# Nanobody design against a Parcubacteria SHSP domain-containing protein

Target: MPDYSLEFLRPESHSEIPWLTRSDEGELAVDVYETDKAIFVKTAIAGVKPENLSLSLTHDMLTIKGKRYDEETEKRNYLCQECHWGAFSRTIILPAEINVTKAEAIFRGGILSIKLPKTKGGNIKLKVEED

Starting nanobody, numbered sequentially along the chain: QVQLVESVGGLVQPGDSLRLSCAASGPRIFLNEGAWFRQVPGKEREFVSHISNDGSTKYADSVEGRFTISRDSAKRTVYLQMNTLAPEDTAAYYCAATLWVEDSDGTYYFTDSWGQGTLVTVSS

This is the structural model for those sequences.
């Protein structure tokens, strides 16, 4: 069966990337690290429900999007406003080709943890197949 | 384990309409993204339509303007409204979805699932 489950979207135009449009969308802070066999992405996203958290993955790109709602509707005079409310996103260009069908993501306690297994179990290098 | 159950397809005439549905079954599931693909025997599966978490939609050129993807998050269901069907739309239609599934300890797992496919035949 062809692998196309997490490759629904293709980045056809860079103008569709959030950094090209001025918006209220915040940039999500992430940790990205790797081992020989996998790339990991971790981020703290307090106040986000799973129904408002979206992941999109291709063989070389991960996009995390979400919305953090402030449920209070009363008028307010801010004395300090440092939290980001509203939409946020982050697109990560992956340093290695990954096996999309084996990707895993879990969300617990406001921590999103994503594991992206590499297709070749290690660093991407040219192989000596031109012998 | 999440299952996607597609509605029964059918045999229709050119110009007819048909609506497909695809429901996720299982406890504590939150629909993320939905999509439809189709496959003519002997050919590669091709993209038909996608709906993102925020409701944005995308269509293959061959169906744009005739097909509409939608979803009902409360029913955990993705729909495909197919209008102005033509013989070239004959295919097995597969739904796909990405989902959050809540475990008993409050952990959410992100997963994808596929339906088994449903045949739509448009007579020539």
């Amino acid at each position: 069966m062809p692998d196309y489950s997490l490759e629904f979207l293709r980045p056809e135009s860079h103008s569709e990337i959030p950094w090209l449009t001025r918006s209220d969308e915040g940039e999500l802070a992430v940790d990205v690290y790797e081992t020989d066999k996998a790339i990991f992405v971790k981020t703290a996203i307090a106040g986000v429900k799973p129904e408002n958290l979206s992941l999109s993955l291709t063989h070389d790109m991960l996009t995390i999007k979400g919305k953090r709602y402030d449920e209070e509707t009363e008028k307010r005079n801010y004395l300090c406003q440092e939290c980001h409310w509203g939409a946020f996103s982050r697109t990560i260009i992956l340093p290695a080709e990954i096996n999309v069908t084996k990707a895993e993501a879990i969300f617990r306690g406001g921590i999103l943890s994503i594991k992206l297994p590499k297709t070749k179990g290690g660093n991407i290098k040219l192989k000596v197949e031109e012998d | 384990q999440v299952q996607l159950v597609e509605s029964v397809g059918g045999l229709v005439q050119p110009g007819d309409s048909l609506r497909l549905s695809c429901a996720a079954s299982g406890p504590r599931i939150f629909l993320n993204e939905g999509a439809w693909f189709r496959q003519v025997p002997g050919k590669e599966r091709e993209f038909v339509s996608h709906i993102s978490n925020d409701g944005s939609t995308k269509y293959a050129d061959s169906v744009e303007g005739r097909f509409t993807i939608s979803r009902d998050s409360a029913k955990r269901t993705v729909y495909l409204q197919m209008n102005t069907l033509a013989p070239e739309d004959t295919a097995a239609y597969y739904c796909a979805a990405t989902l959050w599934v809540e475990d008993s300890d409050g952990t959410y797992y992100f997963t994808d699932s596929w339906g088994q496919g449903t045949l739509v035949t448009v007579s020539s």

All structures and binding changes described here were computed, not observed experimentally.

## Pro108, Ala109 and Asn112

With proline in place of Tyr108, alanine in place of Tyr109 and asparagine in place of Asp112, all in CDR3, the mutant ranked far worse than the starting design. No reliable pose emerged. Tyr108 had formed a backbone hydrogen bond with target Phe107; proline, lacking an amide hydrogen, may have disrupted that pairing.

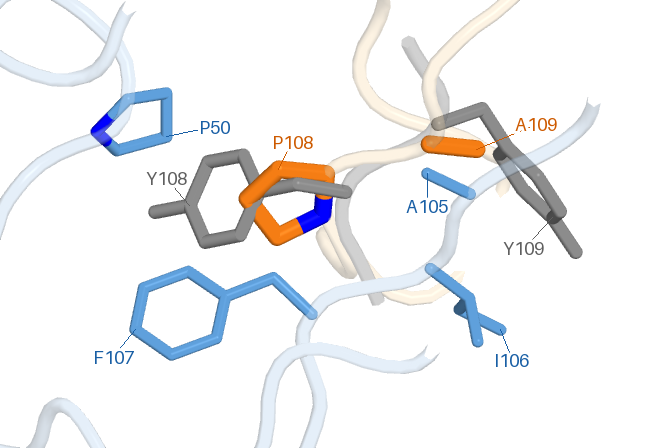
Pro108 and Ala109 near target Pro50, Ile106 and Phe107, with old side chains gray, new ones orange and target residues blue. Dashes in these pictures mark polar contacts in a single prediction; only those that persist from model to model count as bonds in the text.

## Asp32, Leu108 and Arg109

Aspartate in place of Asn32 (CDR1), leucine in place of Tyr108 and arginine in place of Tyr109 improved the modelled interface, making this mutant the current lead. Asp32 still hydrogen-bonded to target Ser54, Leu108 lay against target Pro50 and Phe107, and Arg109 against target Ile106. These inherited contacts did not explain the gain.

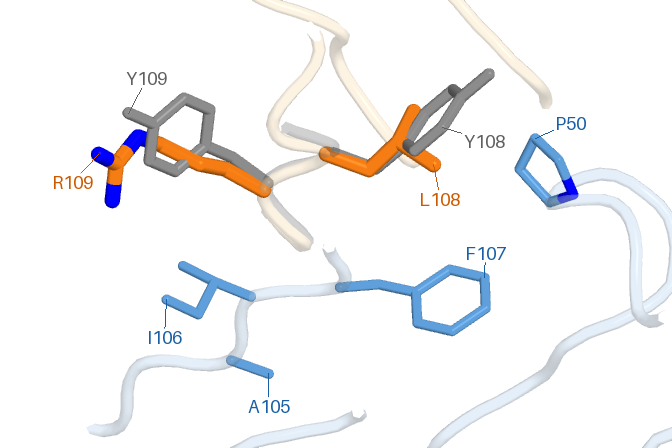
Leu108 and Arg109 beside target Pro50, Ile106 and Phe107.

## Tyr30, Tyr110 and Leu112

A mutant with tyrosine in place of both Phe30 (CDR1) and Phe110 (CDR3), plus leucine in place of Asp112, ranked better and became the current lead. Tyr30 stayed against target Pro50. Tyr110 added a hydrogen bond to the target's Leu55 backbone, while Leu112 made a nonpolar contact with target Leu6. Either addition could have contributed.

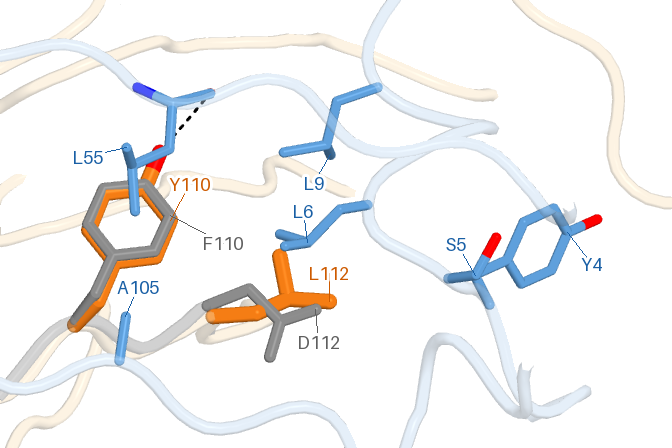
Tyr110 and Leu112 with target Leu6, Leu55 and Ala105.

## Tyr33, Ser53 and Gly105

Tyrosine in place of Glu33 (CDR1), serine in place of Asn53 (CDR2) and glycine in place of Asp105 (CDR3) left the ranking about level, and were not kept. Position 33 traded a salt bridge with target Arg10 for packing against target Leu9. Position 53 lost a hydrogen bond to target Glu51, while Gly105 gained one to target Arg108, so the effects may have cancelled.

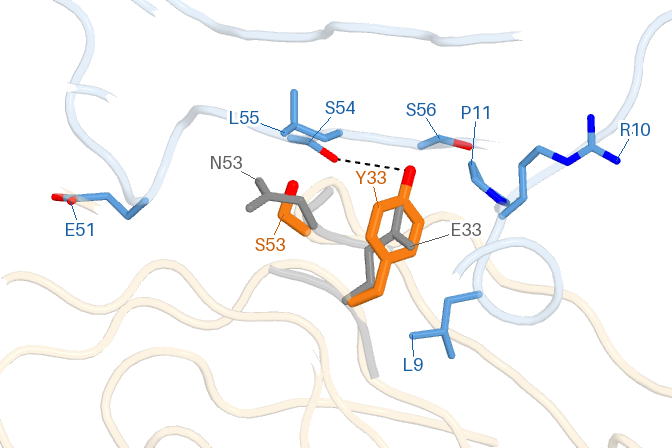
Tyr33 and Ser53 near target Leu9, Arg10, Glu51 and Ser54.

## Val108

Valine in place of Leu108 underperformed the current lead in silico. It touched the same target residues, but the binder's Trp100 lost contact with target Phe107. Branching close to the backbone may have unsettled this hydrophobic cluster.

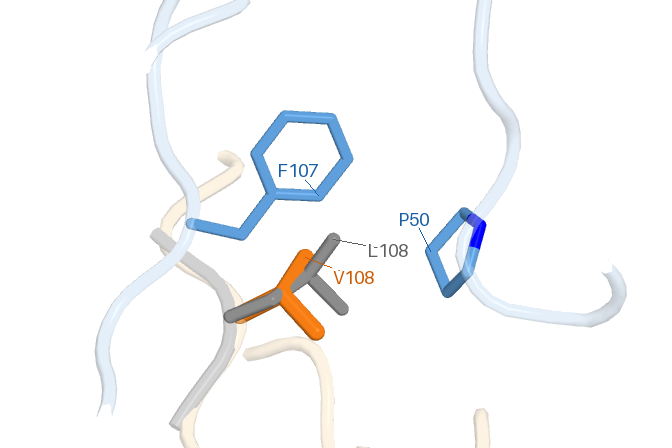
Val108 against target Pro50 and Phe107.

## Asn58

Asparagine in place of Lys58, in CDR2, made little predicted difference and was dropped. Neither side chain had a stable contact with the target.

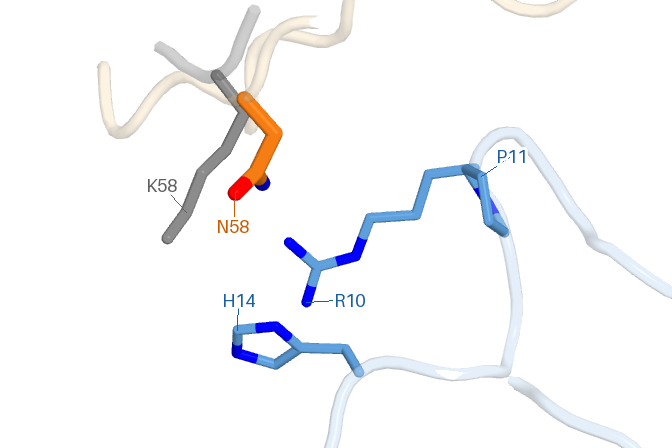
Asn58 with target Arg10, Pro11 and His14.

## Lys30, Asn106 and Leu109

The mutant with lysine in place of Tyr30, asparagine in place of Gly106 and leucine in place of Arg109 ranked far worse. It could not be placed with confidence. Losing the ring against target Pro50, or the CDR3 glycine's flexibility, might have been responsible.

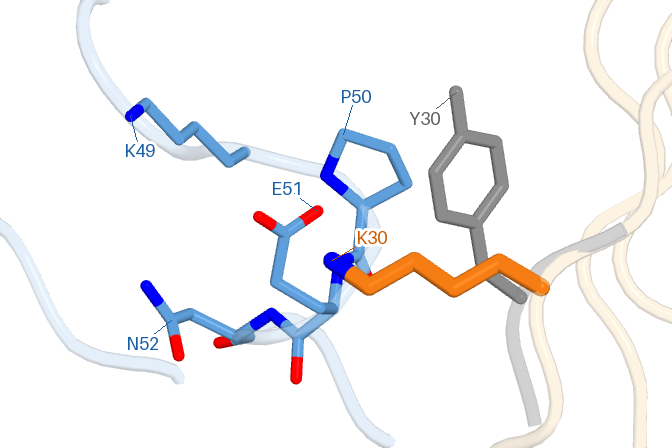
Lys30, overlaid on the earlier design's pose, near target Lys49, Pro50 and Glu51.

## Lys33

Lysine in place of Glu33 outperformed the current lead in silico and replaced it. The salt bridge to target Arg10 gave way to hydrogen bonds with target Ser54, Ser56 and the Leu55 backbone. A long, flexible donor apparently suited the oxygens along this strand. The binder's Ala35 and Leu112 also settled against target Phe8, with Leu112 leaving target Leu6.

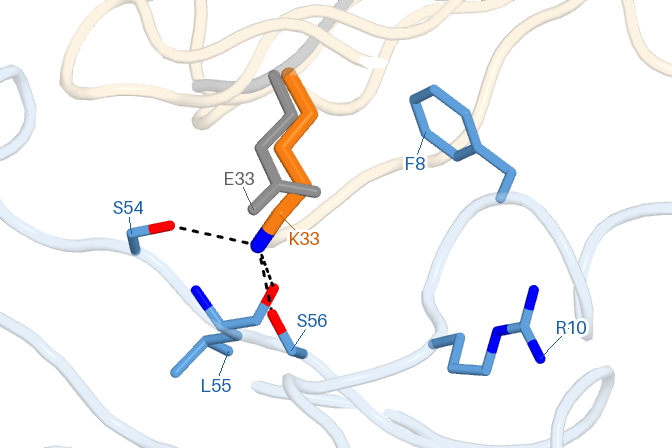
Lys33 with target Arg10, Ser54, Leu55 and Ser56.

## Phe32, Arg33 and Leu110

With phenylalanine in place of Asp32, arginine in place of Lys33 and leucine in place of Tyr110, the modelled interface deteriorated sharply. Positions 32 and 33 lost their hydrogen bonds to the target serines, and positions 32 and 110 lost theirs to the target's Leu55 backbone. Phe32 packed against target Leu53 and Leu55, which apparently could not compensate.

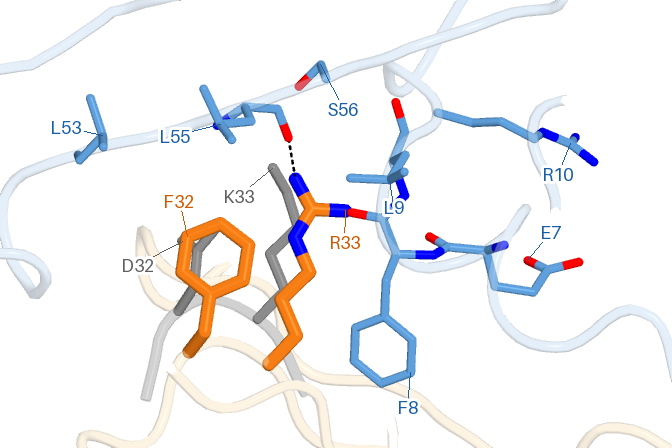
Phe32 and Arg33 near target Leu53, Leu55 and Ser56.

## Lys110

Lysine in place of Tyr110 was expected to hurt binding severely. The predicted pose was unreliable. The mutation removed a ring that had packed against target Leu55 and Ala105, a nonpolar patch probably ill suited to a charge.

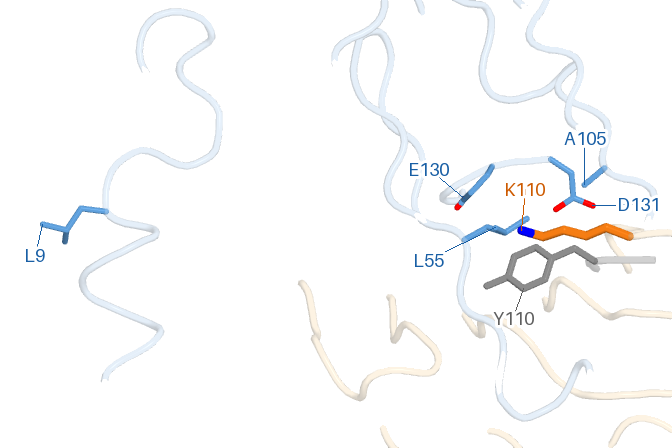
Lys110 with target Leu9, Leu55 and Ala105.

## Gly108

Glycine in place of Leu108 ranked far below the current lead. No dependable binding mode was found. Glycine left nothing to cover target Pro50 and Phe107, and may have loosened the backbone pairing.

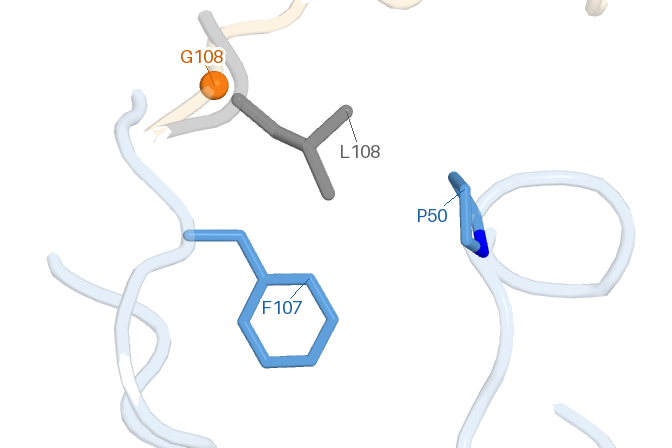
Gly108, overlaid on the earlier design's pose, near target Pro50 and Phe107.

## His109

Histidine in place of Arg109 ranked about the same and was not adopted. Both rested against target Ile106, suggesting that packing mattered more than charge here.

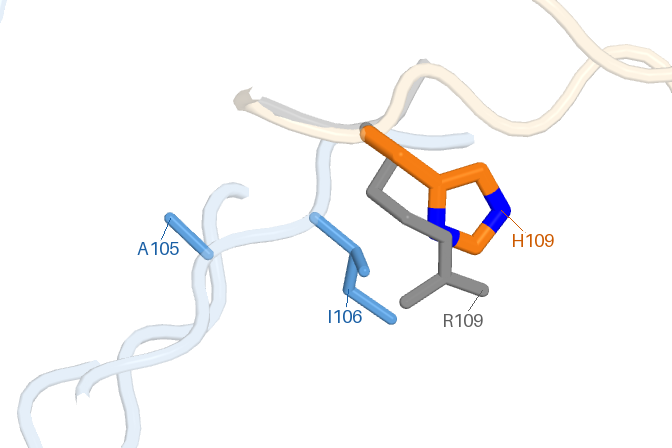
His109 beside target Ala105 and Ile106.

## Ile30, Arg98 and Ser110

Isoleucine in place of Tyr30, arginine in place of Thr98 (CDR3) and serine in place of Tyr110 gave a far worse ranking. The complex had no trustworthy pose. Arginine might have crowded target Phe8, where Thr98 had packed, and serine was probably too small to cover target Leu55.

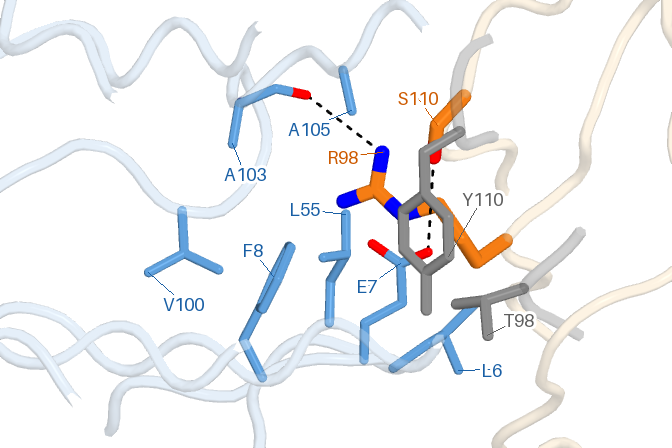
Arg98 and Ser110 near target Phe8, Leu55 and Ala105.

## Ile108, Tyr109 and Met112

The mutant carrying isoleucine in place of Leu108, tyrosine in place of Arg109 and methionine in place of Leu112 underperformed in silico. Met112 reached target Ser5 as well as Phe8, but Tyr109 only grazed target Ile106. As with valine at 108, the binder's Trp100 lost target Phe107, again hinting at a cost of branching near the backbone.

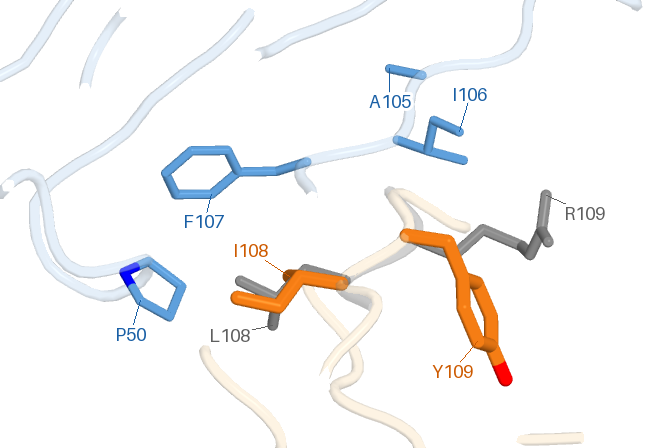
Ile108 and Tyr109 with target Pro50, Ile106 and Phe107.

## His32

Histidine in place of Asp32 made the modelled interface deteriorate greatly. It hydrogen-bonded to the target's Leu53 backbone instead of Ser54 and Leu55, and the binder's Lys33 also lost its bond to target Ser54. The ring seemingly disturbed the surrounding polar network.

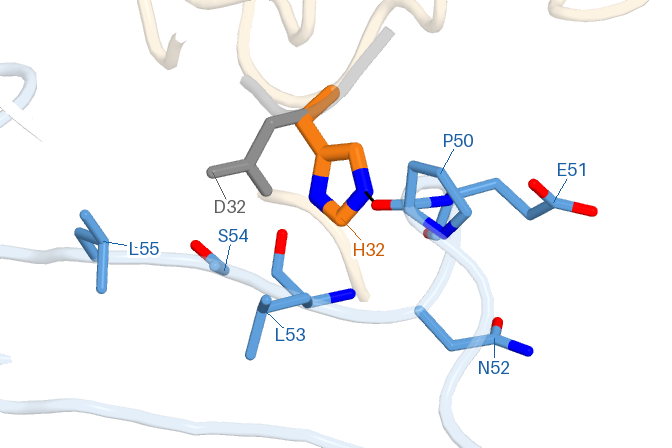
His32 beside target Leu53, Ser54 and Leu55.

## Arg30, Ser107 and Asn109

Arginine in place of Tyr30, serine in place of Thr107 (CDR3) and asparagine in place of Arg109 were together expected to hurt badly. The model settled on no convincing pose. The original residues had packed against target Pro50, Arg108 and Ile106, respectively, and the cost could not be assigned to any one mutation.

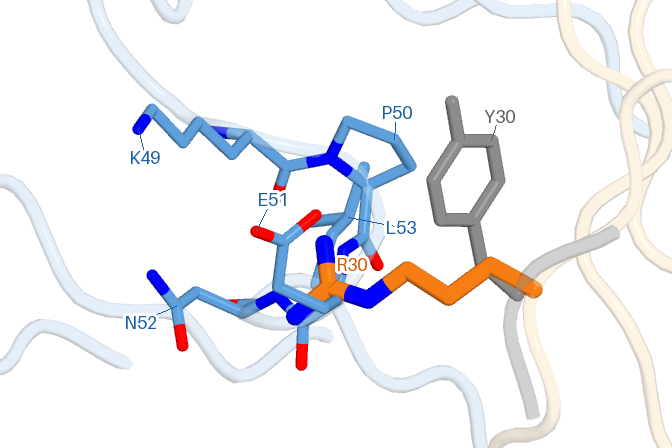
Arg30, overlaid on the earlier design's pose, near target Lys49, Pro50 and Glu51.

## Gly32

Glycine in place of Asp32 ranked far worse. It made no lasting target contact, and the binder's Lys33 again lost its bond to target Ser54. Aspartate may therefore have both bonded to the strand and positioned its neighbour.

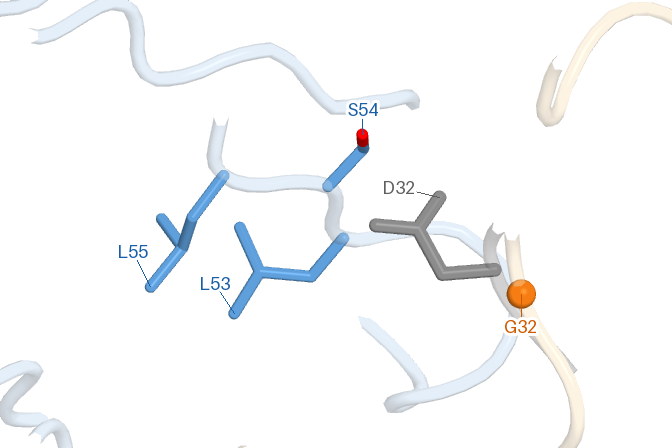
Gly32 with target Leu53, Ser54 and Leu55.

## What this target wants from a binder

The best design was the Lys33 mutant, which also carried Tyr30, Asp32, Leu108, Arg109, Tyr110 and Leu112. It ranked far better than the start, with a confidently predicted interface.

Final sequence: QVQLVESVGGLVQPGDSLRLSCAASGPRIYLDKGAWFRQVPGKEREFVSHISNDGSTKYADSVEGRFTISRDSAKRTVYLQMNTLAPEDTAAYYCAATLWVEDSDGTLRYTLSWGQGTLVTVSS

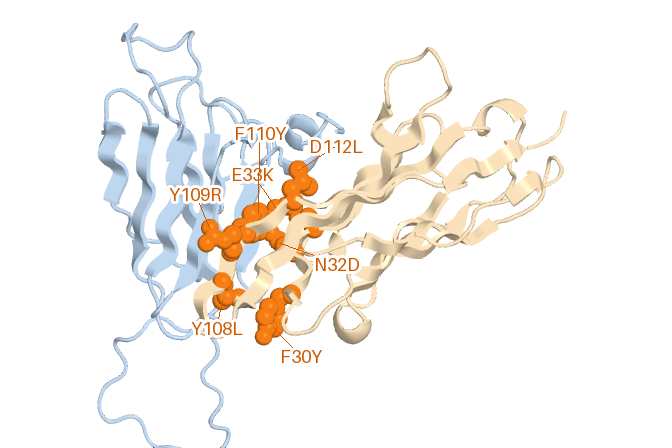
The final complex, with the target pale blue, the binder pale orange and side chains differing from the start as orange spheres.

The predictions favor a CDR3 whose backbone pairs with target Ala105 and Phe107. Its side chains cover the adjacent nonpolar surface: leucine at 108 against target Pro50 and Phe107, and tyrosine at 110 against target Leu55 and Ala105. The binder's Trp100, never mutated, spans this patch. Position 109 accepts arginine or histidine against target Ile106.

Along target Ser54 to Ser56, the predictions favor hydrogen bonding from a small polar side chain at 32 and lysine at 33. The binder's Ala35, Phe37, Thr98 and Leu112 surround target Phe8. A ring at 30 may help cover target Pro50, though that position was never changed alone.

The predictions argue against glycine or histidine at 32, glycine or valine at 108, and lysine at 110. Phenylalanine at 32, proline or isoleucine at 108, and leucine or serine at 110 are also suspect, but were tested only alongside other mutations.